# Reshaping a nanobody against the transcriptional activator HlyU

The surface that this nanobody covered on HlyU, a transcriptional activator from Alphaproteobacteria, comprised an exposed strand, its neighbouring loops and part of a helix. It mixed hydrophobic side chains with arginines. Every structure here was computed, and every effect came from comparing predicted interfaces, with nothing measured.

Target sequence: MSLFSKLFGGGGGGKSAAPQPVEYNGFHIIPEPMGADGGFRLAARIEREVNGETRSHHLIRADVIRDKAEAEKAAIEKAKQMIDQQGERIFD

Starting nanobody: QWQLVESGGGLVQAGGSLRLSCTASGRLSSGDFMGWYRQTAGNEREWVAFIFGDGSTNYADSVKGRFTISRDNAKNTVYLQMNSLKPEDTAVYYCARFAPVRGSSYYRHYWGQGTPVTVSS

Backbone model:
């Protein structure tokens, strides 16, 4: 492919670095903050491999936090609370 | 019993438009928010758009600039205006309501039955 395709591939790498999953009780929590007025809305993807298949839950909350790193941390803490309360039922 | 009823789906040519509606049969509480998910065969539901109690919205990247979510509080109805439709928008569209449970990180989830949308090339 041309240099142009290679440049687009390199330029496409400008998506924010994929967040590192946080492991918790056999679940993987990937914070996915959503831009909102006044900051970042709390969101995360919660994943677990079940019988060789990856199960996923989209945690989304109305809460907005000004600082992105704090929003990510808060989303992880809410995900941990949800995992504690429901375990694998989060995928139901 | 709480119900969410979707309507407005159908068959449309690429480049066309549809407006989906979702009417809630119960009163929405403060802290509730609503949105749309969609699902293709063999895949998990993916989120499309949300509208929150304060009127703020979020859109998936794949639909941003083409879809608009809105709300009519007097009618307990949320709309999804879908413009510039593409064949890859073909899916069953589900209305969703998320109600926080007091004292918990748990959300009570309410889902509609889904309204099919087919976008032909």
């Amino acid at each position: 492919m041309s240099l142009f395709s290679k440049l687009f591939g390199g330029g496409g790498g400008g998506k924010s670095a994929a967040p590192q999953p946080v492991e918790y009780n056999g679940f993987h929590i990937i914070p996915e903050p959503m831009g909102a007025d006044g900051g970042f809305r709390l969101a995360a993807r919660i994943e677990r491999e079940v019988n060789g298949e990856t199960r996923s839950h989209h945690l989304i909350r109305a809460d907005v936090i000004r600082d992105k790193a704090e929003a990510e941390k808060a989303a992880i803490e809410k995900a941990k609370q949800m995992i504690d309360q429901q375990g694998e039922r989060i995928f139901d | 019993q709480w119900q969410l009823v979707e309507s407005g789906g159908g068959l449309v040519q690429a480049g066309g438009s549809l407006r989906l509606s979702c009417t809630a049969s119960g009163r929405l509480s403060s802290g509730d928010f609503m949105g749309w998910y969609r699902q293709t065969a063999g895949n998990e539901r993916e989120w499309v758009a949300f509208i929150f109690g304060d009127g703020s919205t979020n859109y998936a990247d794949s639909v941003k600039g083409r879809f608009t979510i809105s709300r009519d509080n007097a009618k307990n109805t949320v709309y999804l205006q879908m413009n510039s439709l593409k064949p890859e928008d073909t899916a069953v569209y589900y209305c969703a309501r998320f109600a926080p449970v007091r004292g918990s990180s748990y959300y009570r989830h309410y889902w509609g039955q889904g309204t099919p949308v087919t976008v032909s090339s």

Residues are numbered sequentially along each chain, without an antibody scheme. Initially, the binder's Trp47 and Phe50 lay against target Met34 and His58, CDR2 reached target Arg41, and all three CDRs converged around target Ile60 and Arg61.

## Step 1: F33A/S105G

Binder Phe33 in CDR1 had rested on target Ile60 and Arg61, while Ser105 in CDR3 hydrogen-bonded to target Gln81. Introduced into the binder, F33A/S105G gave a severely compromised predicted affinity, so the starting design remained the current lead. The pose shifted, Ala33 made no lasting contact, and Gly105 only grazed Arg61. Lost packing or a floppier loop could have been responsible.

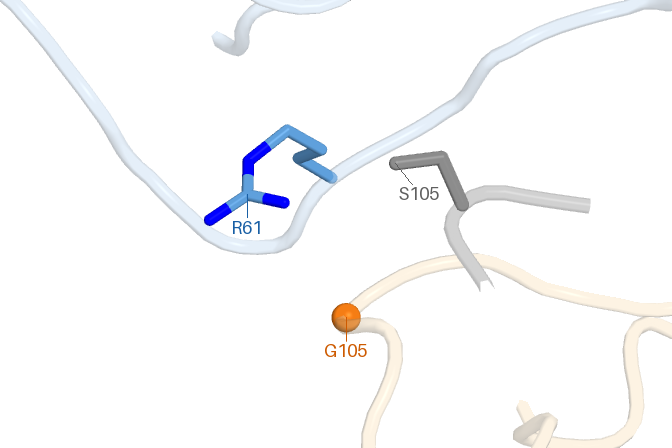
S105G near target Arg61, with the old binder overlaid on the new pose, the old side chain gray, the new one orange and the target blue. Throughout, dashed lines are the polar contacts of just the one model drawn; the text follows the consensus of the predictions, so the two can differ.

## Step 2: F52W/F98L

Binder Phe52 in CDR2 had touched target Arg41, Ile60 and Ala62, and Phe98 in CDR3 had touched Ile60. The modelled effect of F52W/F98L was improved target engagement, and both swaps were carried forward. Trp52 additionally reached target Met34 and Arg61, while Leu98 stayed on Ile60. Binder Asp54 gained a salt bridge to Arg41 as binder Asn58 lost its hydrogen bond there. The broader indole plausibly covered this patch better, although neither swap was tested alone.

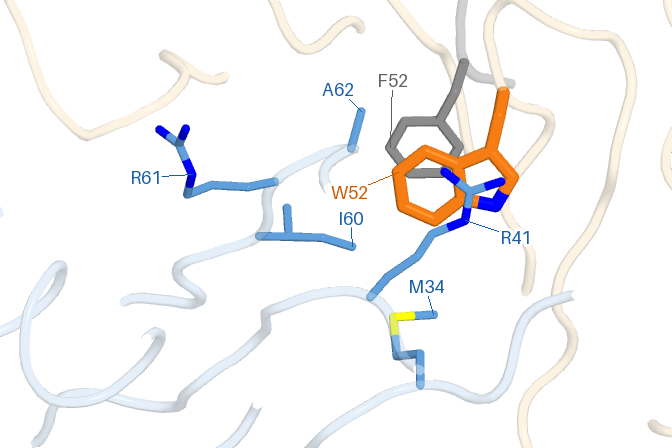
F52W among target Met34, Arg41, Ile60, Arg61 and Ala62.

## Step 3: W52D/Y106T

Binder Trp52 had spanned that patch, while Tyr106 in CDR3 lay against target Met82 and hydrogen-bonded to Gln86. Predicted binding under W52D/Y106T was greatly impaired, and the pair was discarded. The binder moved, both new side chains made only glancing contact, and the salt bridge to target Arg41 disappeared. A negative charge near that arginine apparently could not make up for losing two aromatic rings.

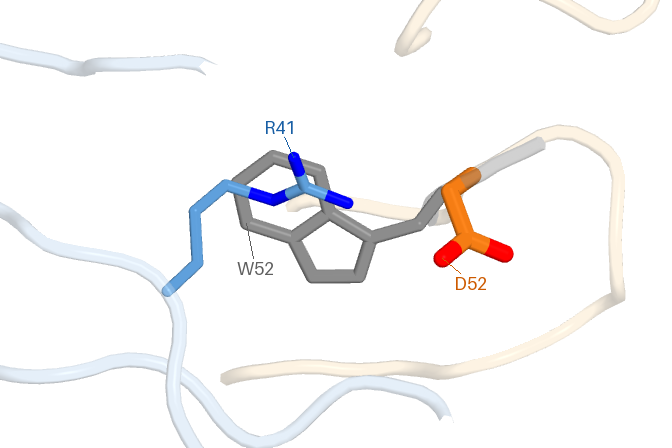
W52D near target Arg41, with the old binder overlaid on the new pose.

## Step 4: S56K/Y107F

Binder Ser56 in CDR2 had hydrogen-bonded to target Arg41, and Tyr107 in CDR3 had leaned on target Arg61. The S56K/Y107F change hurt predicted binding and was dropped. Lys56 formed a salt bridge with target Asp37, and Phe107 made a backbone hydrogen bond to target Ile60. However, the pose shifted and binder Phe33 and Trp52 lost some packing, which may have outweighed those gains.

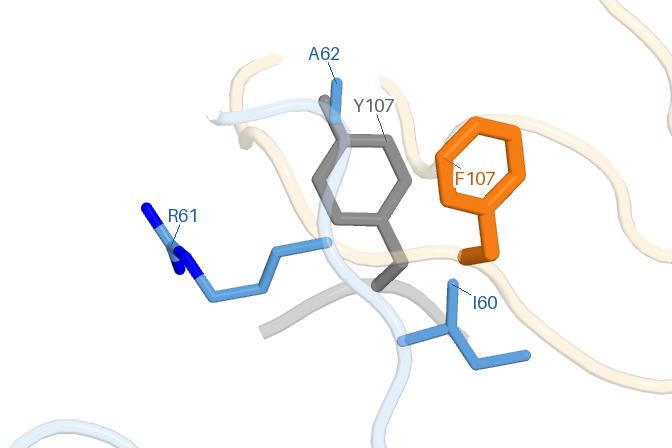
Y107F beside target Ile60, Arg61 and Ala62.

## Step 5: W52V/N58L

Alongside the binder's Trp52, Asn58 in CDR2 had touched target Met34 and hydrogen-bonded to the backbone of Gly35. With W52V/N58L, computed binding came out far weaker than for the current lead, which was retained. In the altered pose, Val52 had no stable contact and Leu58 merely brushed Met34 and Gly35. Valine probably lacked reach, and a leucine side chain cannot donate a hydrogen bond.

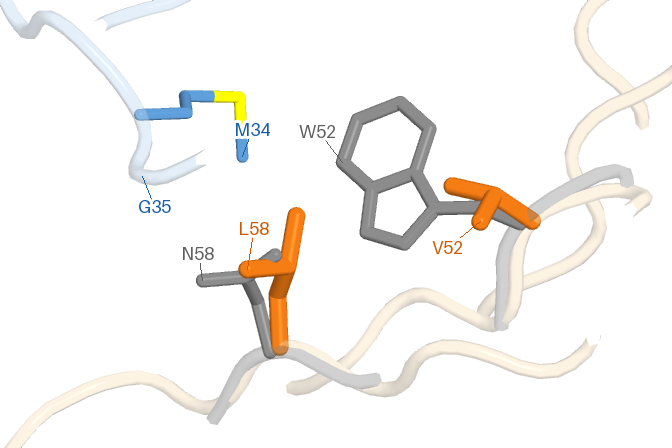
W52V/N58L near target Met34 and Gly35, with the old binder overlaid on the new pose.

## Step 6: W52V

This swap isolated binder Trp52, which had covered target Met34, Arg41 and Ile60 through Ala62. When W52V alone went into the binder, predicted affinity fell sharply, so tryptophan stayed. Valine again failed to engage, the pose moved, and binder Asp54 and Ser56 both let go of Arg41. The large ring seemed to hold CDR2 where its polar neighbours could reach that arginine.

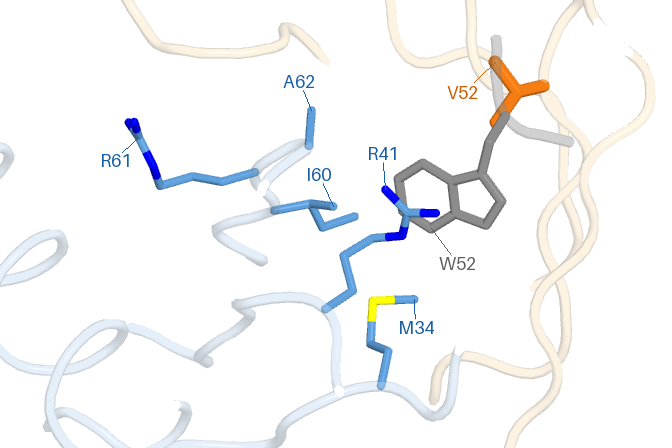
W52V with target Met34, Arg41, Ile60, Arg61 and Ala62.

## Step 7: N58H/Y106L

Binder Asn58 had held the target loop at Met34 and Gly35, and binder Tyr106 had contacted target Met82 and Gln86. Introduced together, N58H/Y106L left predicted affinity badly compromised and were rejected. The complex could not be placed reliably, so there were no trustworthy contacts to explain the loss.

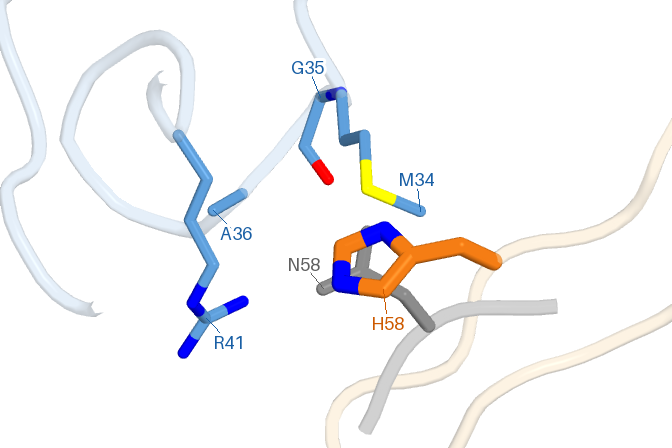
N58H with target Met34, Gly35, Ala36 and Arg41.

## Step 8: P100L

Binder Pro100 in CDR3 had made no persistent contact with the target. The computed effect of P100L was better engagement, and this became the current lead. Leu100 itself only skimmed target Ala62, but binder Ser105 and Tyr107 gained backbone-to-backbone hydrogen bonds with target Ala62 and Ile60, respectively. Binder Phe33 and Trp52 left Ala62, and the salt bridge from binder Asp54 was lost. Removing proline's constraint probably let CDR3 settle along the target backbone.

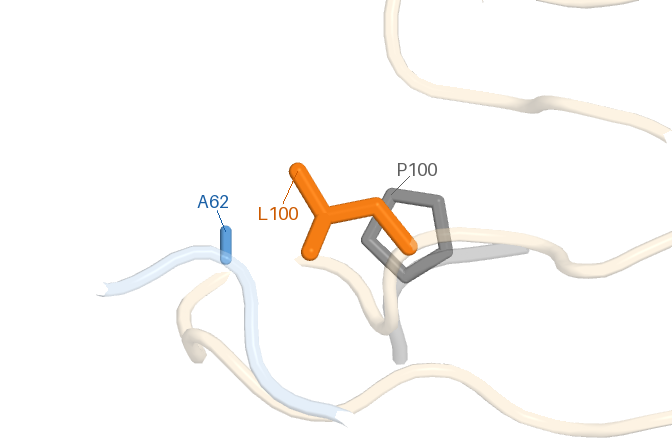
P100L near target Ala62, with the old binder overlaid on the new pose.

## Step 9: W52D/Y107D

Binder Trp52 now rested on target Arg41, while binder Tyr107 lay across target Ile60, Arg61 and Ala62. Modelled binding under W52D/Y107D was severely impaired, and neither swap was kept. No reliable arrangement emerged, so lost aromatic packing was only a plausible explanation.

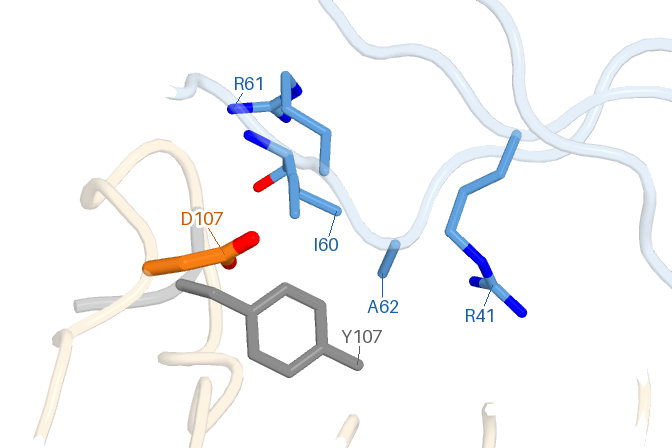
Y107D with target Arg41, Ile60, Arg61 and Ala62.

## Step 10: Y106W/H109Y

Binder Tyr106 had nestled among target Leu59, Arg61 and Met82, hydrogen-bonding to Arg61 and the Lys78 backbone. His109 in CDR3 had touched target His58. The Y106W/H109Y change hurt predicted binding greatly and was set aside. Trp106 lay against target Met82 and Gln86, and Tyr109 bonded to the His58 backbone, but binder Tyr107 lost its backbone bond to target Ile60. The added bulk may have pushed CDR3 out of register.

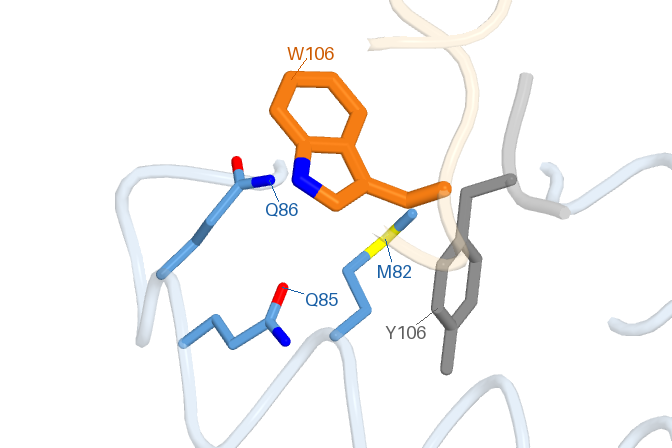
Y106W near target Met82, Gln85 and Gln86, with the old binder overlaid on the new pose.

## Step 11: Y106D/Y107R

Binder Tyr106 and Tyr107 had both contacted target Arg61, with Tyr107 also bonded to the target backbone at Ile60. With Y106D/Y107R, predicted binding came out much weaker, leaving the current lead unchanged. Asp106 formed a salt bridge with Arg61, but Arg107 scarcely met the target and binder Ser105 lost its backbone bond to target Ala62. The new charge pair seemingly could not replace the lost packing and backbone pairing.

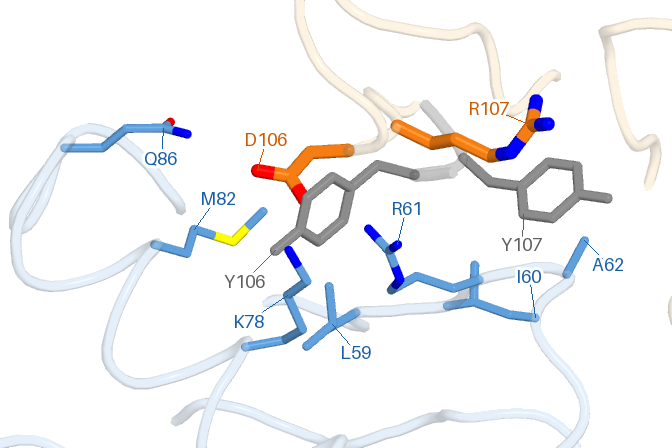
Y106D/Y107R with target Leu59 through Ala62, Lys78, Met82 and Gln86.

## Step 12: L98Y/S105F

Binder Leu98 had touched target Ile60, and binder Ser105 had paired with the backbone of target Ala62. When L98Y/S105F went into the binder, expected affinity fell, and the pair was dropped. Both contacts survived, and Phe105 added packing against target Ala62 and Asp63. However, binder Tyr107 lost its bond to Ile60 and binder Tyr106 left target Met82, suggesting that the extra bulk displaced the loop.

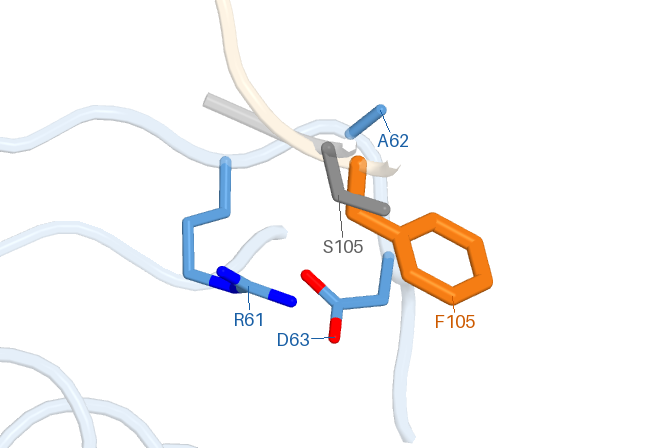
S105F beside target Arg61, Ala62 and Asp63.

## Step 13: F50L/Y107V

Binder Phe50 in CDR2 had bridged target Met34, His58 and Ile60, while binder Tyr107 covered target Ile60 through Ala62. Introduced into the binder, F50L/Y107V gave a heavily compromised computed affinity and was not kept. Leu50 reached only Met34, and Val107 touched only Ile60, although its backbone bond held. Backbone pairing was apparently insufficient once side-chain coverage shrank at both positions.

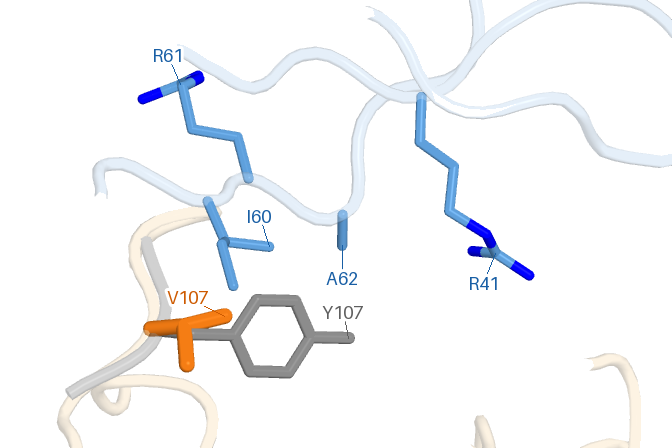
Y107V with target Arg41, Ile60, Arg61 and Ala62.

## Step 14: L98A/S105L

In the current lead, Leu98 still sat on target Ile60 and Ser105 still bonded to target Ala62. The predicted effect of L98A/S105L on engagement was roughly neutral, and the swaps were not adopted. Ala98 lost steady contact, while binder His109 picked up Ile60. Leu105 preserved the backbone bond and lay against target Arg61 and Asp63. Either both positions were tolerant or a gain offset a loss.

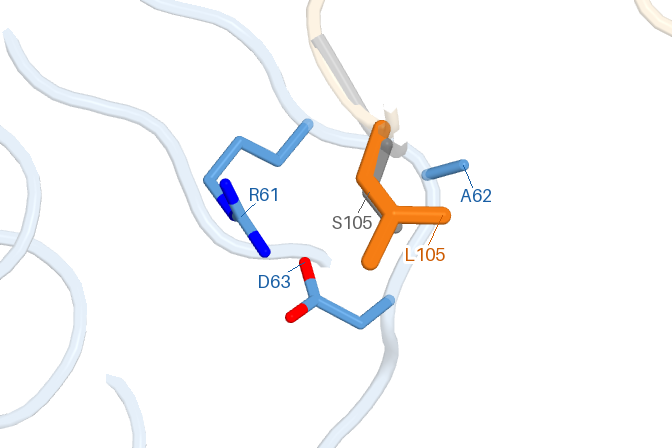
S105L beside target Arg61, Ala62 and Asp63.

## Step 15: W52L/Y106S

Binder Trp52 had leaned on target Arg41, and binder Tyr106 had contacted target Leu59, Arg61, Lys78 and Met82. Predicted binding under W52L/Y106S was strongly impaired, so the current lead stood. Leu52 hardly reached Arg41, and Ser106 kept only a hydrogen bond to Arg61. Losing the indole was a likely contributor, given step 6, though the serine's share could not be separated.

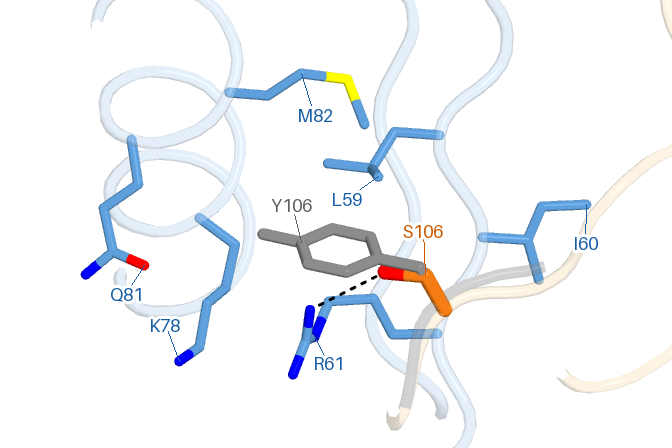
Y106S with target Leu59, Ile60, Arg61, Lys78, Gln81 and Met82.

## Step 16: F33L/Y106N

Binder Phe33 had rested on target Ile60, while binder Tyr106 reached between target Arg61 and the helix. The F33L/Y106N change helped predicted binding, and both swaps entered the current lead. Leu33 only brushed Ile60, and Asn106 retained just a hydrogen bond to Arg61. These reduced contacts did not explain the gain, but neither ring appeared essential in this setting.

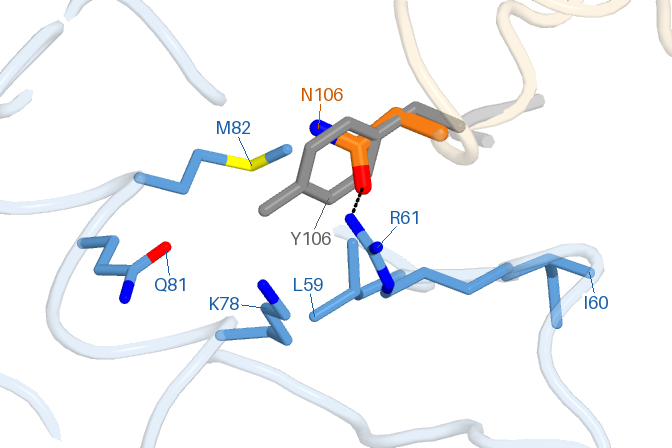
Y106N with target Leu59, Ile60, Arg61, Lys78, Gln81 and Met82.

## Step 17: Y107W

Binder Tyr107 had covered target Ile60, Arg61 and Ala62 while bonding to the Ile60 backbone. With Y107W, modelled binding came out far weaker than for the current lead, and tyrosine was retained. Trp107 kept the backbone bond but no longer touched Ala62, and binder Ser105 lost a hydrogen bond to target Asp63. The indole probably fitted poorly at a site sensitive to shape.

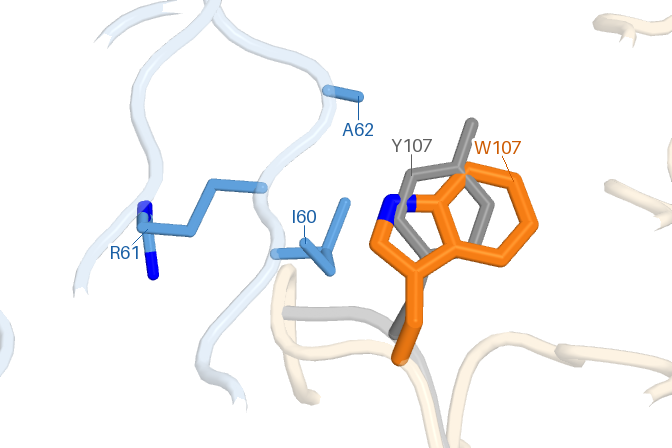
Y107W beside target Ile60, Arg61 and Ala62.

## What the predictions favor for HlyU

The best design came from step 16 and carried F33L/F52W/F98L/P100L/Y106N. Its predicted binding was far better than that of the starting nanobody, and its interface was modelled with confidence.

Final nanobody: QWQLVESGGGLVQAGGSLRLSCTASGRLSSGDLMGWYRQTAGNEREWVAFIWGDGSTNYADSVKGRFTISRDNAKNTVYLQMNSLKPEDTAVYYCARLALVRGSSNYRHYWGQGTPVTVSS

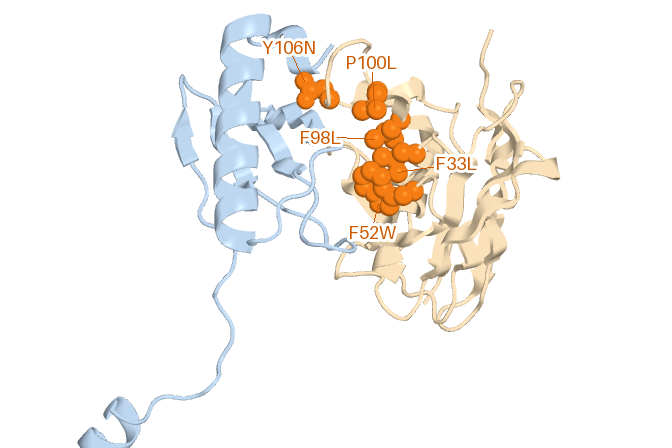
The final complex, with the target pale blue, the binder pale orange and the side chains that differ from the start as orange spheres.

The predictions favored a largely aromatic face over target Met34, His58 and Ile60, supplied by binder Tyr37, Trp47, Phe50, Leu98 and His109. Around it, binder Asn58 hydrogen-bonded to the target's Gly35 backbone, and binder Glu44 lay against target Arg55 and Ser56. The clearest side-chain preferences were a large aromatic at binder position 52, against target Arg41, and tyrosine at binder position 107, across target Ile60 through Ala62.

They also favored a CDR3 that paired its backbone with target Ala62 and Ile60 through binder positions 105 and 107, with leucine preferred over proline at 100. Smaller residues could serve at binder positions 33 and 106, at least as leucine and asparagine together, the latter hydrogen-bonding to target Arg61.

The changes to avoid were shrinking binder Trp52, replacing Tyr107 and, on the weaker evidence of paired swaps, trimming Phe50, replacing Asn58 or crowding CDR3 with larger rings. New salt bridges did not rescue predicted binding in the designs that traded away Tyr107.